A binder for MobC, a plasmid mobilization relaxosome protein from Roseobacteraceae, has to match a mostly helical surface on which leucines, isoleucines and alanines lie among charged and amide side chains. Covering the nonpolar groups also takes water away from their polar neighbours, which then need other partners. All structures and shifts in binding described here are computed, and none is measured.

The target sequence is: MEVRLNDRERTEIERRARAGGVTLSRLVRHAALSVKLPARRANIDAEAVAALNRIGCNLNQIARAGNISKSLSAADLRKLSILRSAIADAVNAIQGAEK

The starting minibinder, which is the initial lead, is: NEEIRNVIRAIEIAEDLLRAFERLLRRYEREYDRVVAEYEREVAAGSDPDVVEDLARLVEVAAEVIEITRENIRLTRELLDVMAARLRELEAQ

Co-folded model of the target and the binder:
Amino acid sequence: MEVRLNDRERTEIERRARAGGVTLSRLVRHAALSVKLPARRANIDAEAVAALNRIGCNLNQIARAGNISKSLSAADLRKLSILRSAIADAVNAIQGAEK
Amino acid sequence: NEEIRNVIRAIEIAEDLLRAFERLLRRYEREYDRVVAEYEREVAAGSDPDVVEDLARLVEVAAEVIEITRENIRLTRELLDVMAARLRELEAQ
């Protein structure tokens, strides 16, 4: 197994191994087996949900601006409502995939 | 595999969102052009300052809506890239 490190990372990991009185291999094995990382899938899901939330916030801003200025028709507001529902469906699909 | 089906469903929804935002952008660009033309006509006619000011505000709102819609298109394209990467990971396991 090979792990690539930048100079700062390498120096700090070596320092920790010396301070703990353990070999580098033992430190790395223990840390890797003990760490509670979010799954890579969960990080991707978080990015997708964040994008969908931002899209939803932007959509709400469009609806509010159009409603205040009365520049959007009832048909326009229905289209925006359909898109809000689609955003919610996409979030549900992503979160269901986490099961 | 249910996880793969869920991701494919999310991708399909995101693709539909992208198409919908692109259609909305074209509509909002047309609305912007219409409002600008009306504003210019009322200015040229020497119309009531309140009418002219209301149209100027509407031009600003239309421009803002366009920019927000463009941001949504950009964000949806990013989302599709993220979900494509996720699908590849699921299929590789």

The first design carries L75Q in the binder's second helix, where the leucine rests against target R54 and I55. The predicted effect on binding is negative. No reliable bound arrangement emerges, but an amide is probably a poorer partner than leucine for I55 and the hydrocarbon stem of R54.

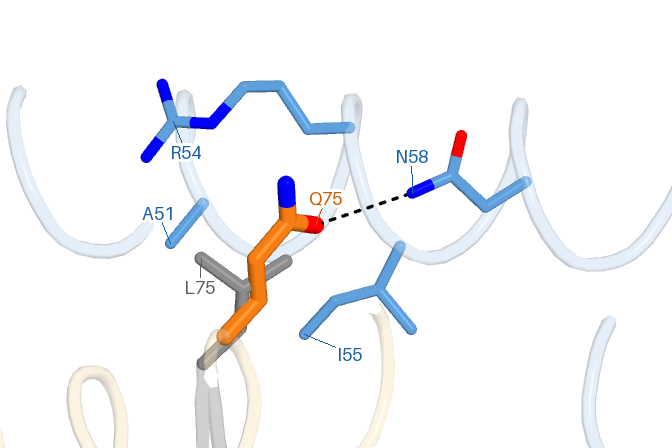
L75Q is shown with the old side chain in gray, the new one in orange, and target A51, R54, I55 and N58 in blue. Here and below, any dashes link polar atoms that lie close in one sampled model; the text follows the consensus of the predictions, so the two can differ.

One turn along, L79A shortens a leucine that contacts target A48 and L52. With this change, the modelled complex seems far more loosely bound. The binder's placement is uncertain, though alanine plausibly leaves a gap over these nonpolar residues.

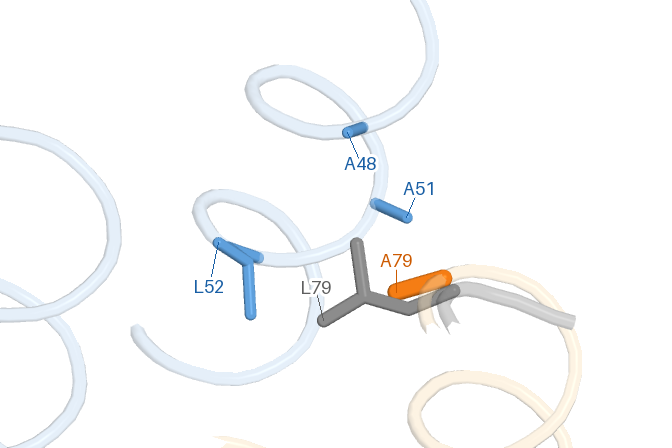
L79A is shown with target A48, A51 and L52.

N72Y replaces an asparagine that lies against target I55 and N58, hydrogen bonding to N58 and to the backbone of I55. With it applied, binding is expected to be greatly reduced. The tyrosine's contacts cannot be assigned with confidence, but its ring may be too large for a site that accommodates a small amide.

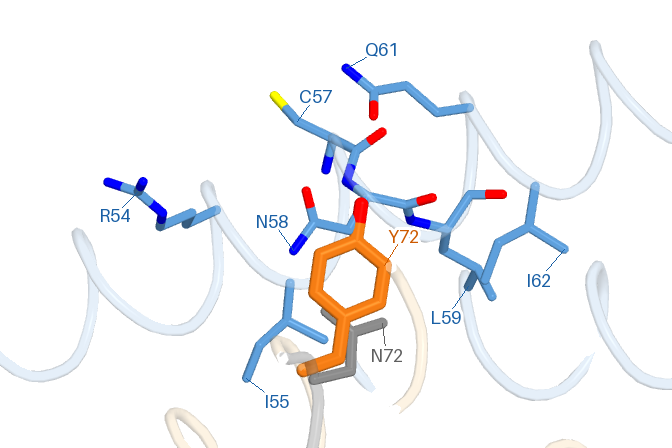
N72Y, laid onto the earlier design's pose, is shown with target residues including I55, N58 and I62.

In the binder's first helix, R9A removes an arginine that only grazes target A93. Carrying this change, the computed complex appears less stable than the current lead, which is still the starting design. No dependable bound structure results, and so faint a contact does not explain the loss.

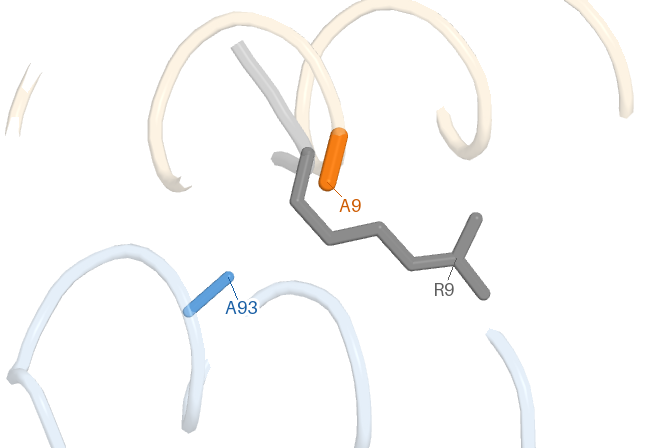
R9A is shown beside target A93.

V82L lengthens a second-helix side chain that touches target I44. The predicted effect on binding is strongly positive, and this design becomes the current lead. L82 keeps I44 and also reaches target E47 and A48, although binder R86 no longer lies against target D45. The longer side chain likely fills space that valine leaves open.

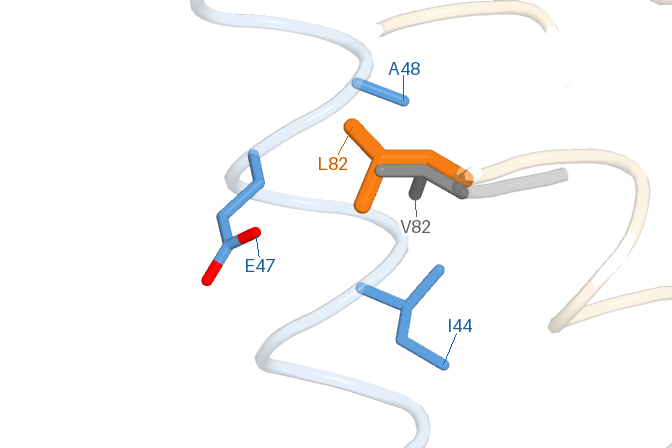
V82L is shown with target I44, E47 and A48.

On that background, A10L enlarges a first-helix alanine in marginal contact with target A93 and I94. The modelled complex seems more loosely bound. L10 meets target A90 and I94, and binder L24 gains target I62, but binder I13 loses target D89 and binder M83 loses target I94. The added bulk may push neighbouring side chains off their partners.

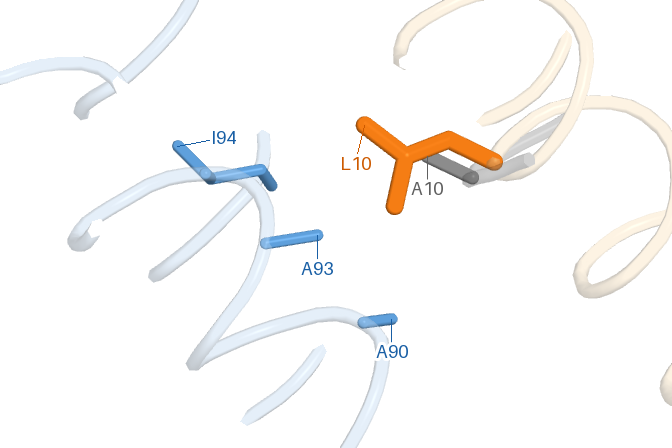
A10L is shown with target A90, A93 and I94.

E71D shortens the second-helix acid that forms a salt bridge with target R54. With this change, predicted binding is roughly maintained, and the lead keeps E71. D71 preserves the bridge and adds a hydrogen bond to target N58, which perhaps gains little over hydrogen bonding to water.

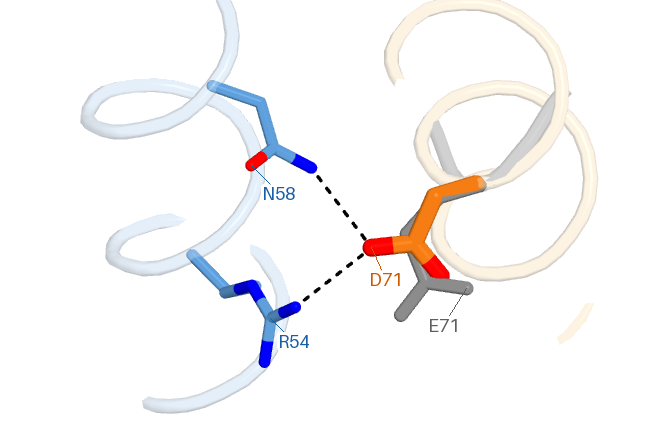
E71D is shown with target R54 and N58.

L82Y puts an aromatic ring in place of the leucine that spans target I44, E47 and A48. Carrying it, the computed complex appears far less stable than the current lead. Y82 retains only E47, suggesting that the rigid ring cannot settle onto the nonpolar patch that leucine covers.

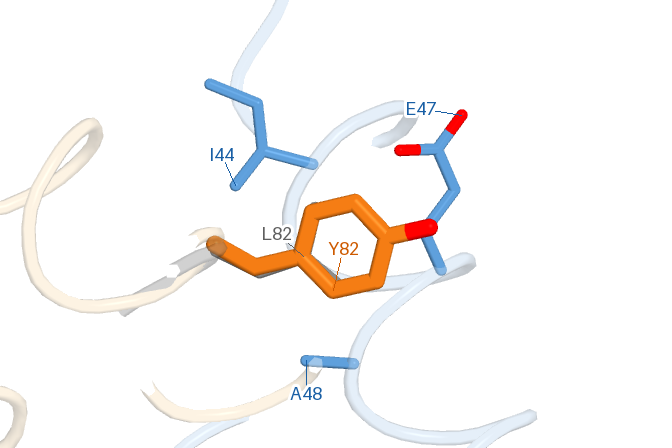
L82Y is shown with target I44, E47 and A48.

Near the binder's C-terminus, E89V replaces a glutamate that, in the current lead, just brushes target R41 and I44. The predicted effect on binding is neutral, and the change is not kept. V89 has no persistent partner, while binder R86 regains its packing against target D45. Position 89 seems peripheral.

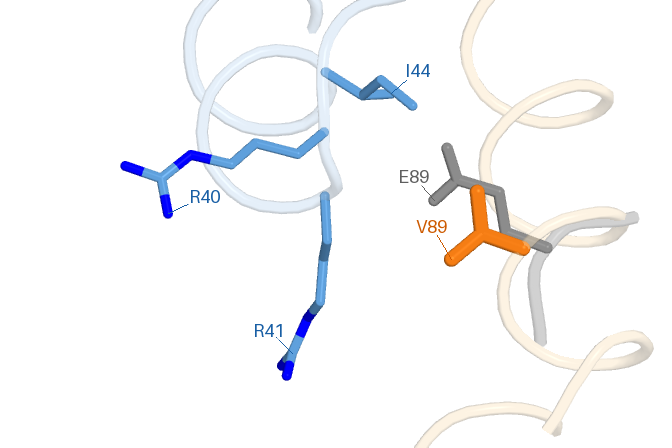
E89V is shown with target R40, R41 and I44.

N72I exchanges the asparagine that hydrogen bonds to target N58 and the I55 backbone for a branched hydrocarbon. The modelled complex seems far more loosely bound, and it has no well-defined arrangement. Since both isoleucine and tyrosine fare badly, size alone is an unlikely cause, and the amide's shape and hydrogen bonding probably matter.

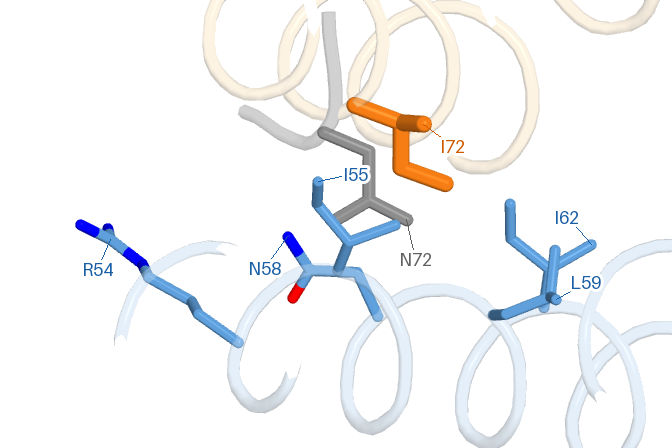
N72I is shown with target residues including I55, N58 and L59.

L75D places an acid where the leucine lies against target R54 and I55. With it applied, binding is expected to be reduced. D75 forms a salt bridge with R54 and still touches I55. Binder E78 also pairs with R54, binder E71 hydrogen bonds to target N58, and binder R27 rests against target D76. As with glutamine, the likely cost is lost nonpolar coverage, which the added contacts apparently do not repay.

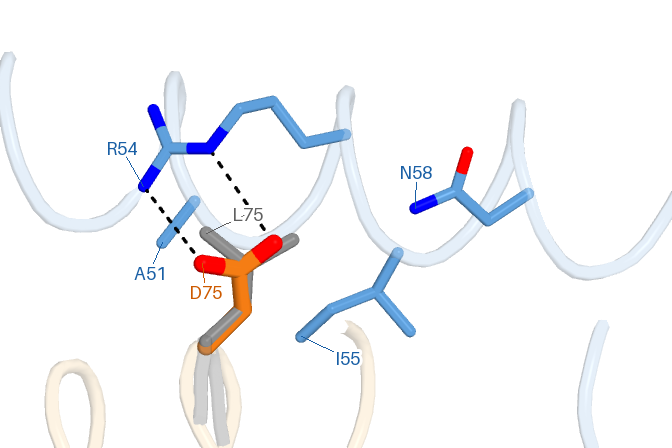
L75D is shown with target A51, R54, I55 and N58.

R27D reverses the charge of a first-helix residue that forms a salt bridge with target D76. Carrying this change, the computed complex appears more stable than the current lead, so D27 is carried forward with L82. The aspartate makes no lasting contact with the target, which leaves the gain without a direct explanation. Relief of repulsion is possible, since R27 sits near target K79 in the starting design.

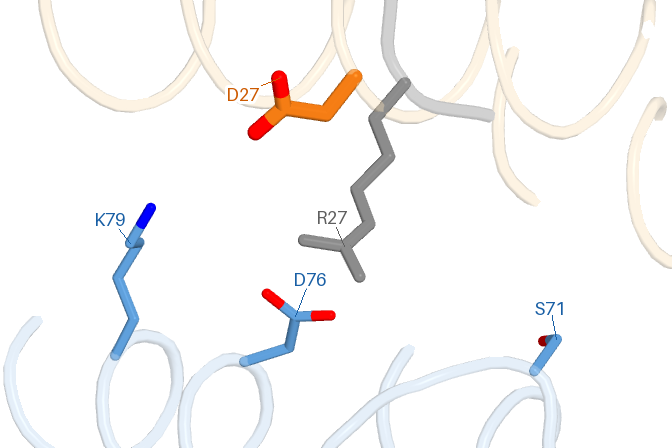
R27D is shown with target S71, D76 and K79.

A10Y introduces a large ring at the alanine that now rests on target I94. The predicted effect on binding is strongly negative. Y10 contacts target A93 and I94, but binder R9 loses A93, and binder I13 loses target A86 and D89. The penalty grows from leucine to tyrosine, consistent with a need for close approach of the helices here.

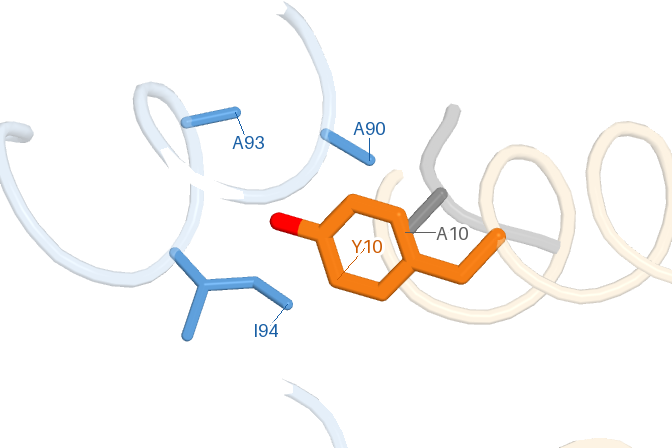
A10Y is shown with target A90, A93 and I94.

M83L substitutes a branched side chain for the second-helix methionine that bridges target A48 and I94. The modelled complex seems about as tightly bound, and the lead retains M83. L83 touches only I94, which suggests that contact with A48 from this position adds little.

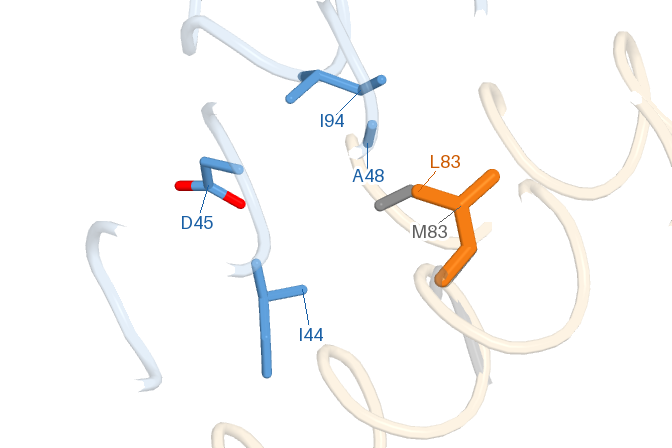
M83L is shown with target I44, D45, A48 and I94.

Toward the other end of the second helix, V65F enlarges a valine that contacts target I62. With this change, binding is predicted to be enhanced, and the design becomes the current lead. F65 covers target I62, A65 and L72. Binder L58 loses target S69, and binder N72 loses its hydrogen bond to the target I55 backbone, but the broader nonpolar contact apparently outweighs both losses.

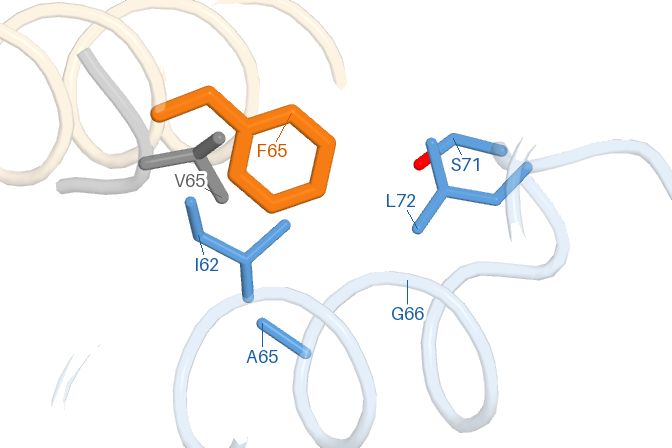
V65F is shown with target residues including I62, A65 and L72.

Near the binder's N-terminus, N6L replaces an asparagine that lightly touches target A93 and G96. Carrying it, the computed complex appears about as stable as the current lead, which stays unchanged. L6 lies against target A93, G96 and A97. Binder E3 also reaches A97 and binder R86 hydrogen bonds to its backbone, while binder R9 loses A93. Contacts so near the end of the target chain may be too exposed to contribute much.

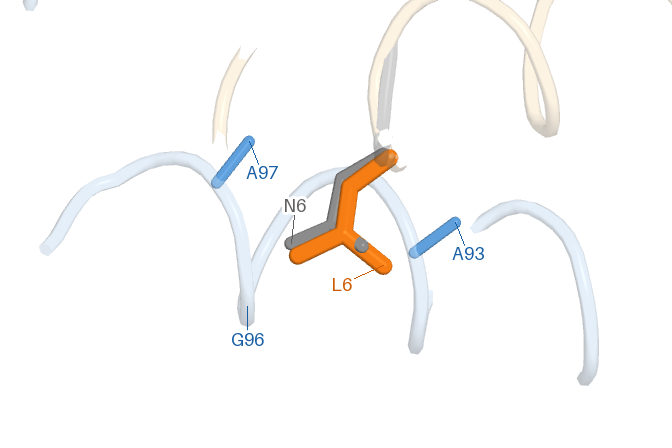
N6L is shown with target A93, G96 and A97.

The best design overall combines R27D, V65F and V82L, and is predicted to bind far better than the starting minibinder. Its sequence is: NEEIRNVIRAIEIAEDLLRAFERLLRDYEREYDRVVAEYEREVAAGSDPDVVEDLARLVEVAAEFIEITRENIRLTRELLDLMAARLRELEAQ

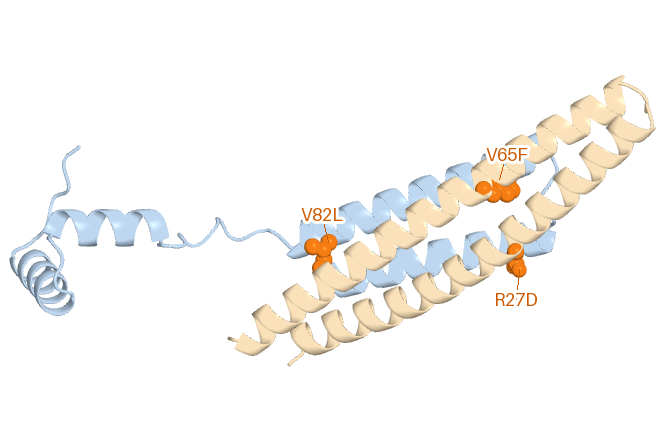
The whole final complex is shown with the target in pale blue, the binder in pale orange, and the side chains changed by R27D, V65F and V82L as orange spheres.

The predictions favor a binder that lays a largely nonpolar stripe along the MobC helices. In the confidently modelled final interface, the binder's second helix supplies an aromatic ring at 65 for target I62, A65 and L72, and leucines at 75, 79 and 82 for the target stretch from I44 to I55. Within that stripe, binder position 72 is best left as asparagine, hydrogen bonded to target N58. Binder I13, L17, F21, V61 and I68 add packing, and binder R86 pairs with target D45, although none of these is varied.

Elsewhere on the binder, the predictions prefer a small alanine at 10, arginine over alanine at 9, and aspartate over arginine at 27, and they are indifferent to the changes tried at 6, 71, 83 and 89. They argue against bulk at 10, tyrosine or isoleucine at 72, polar replacements at 75, truncation at 79, and tyrosine at 82, where a mid-sized aliphatic side chain appears to fit best.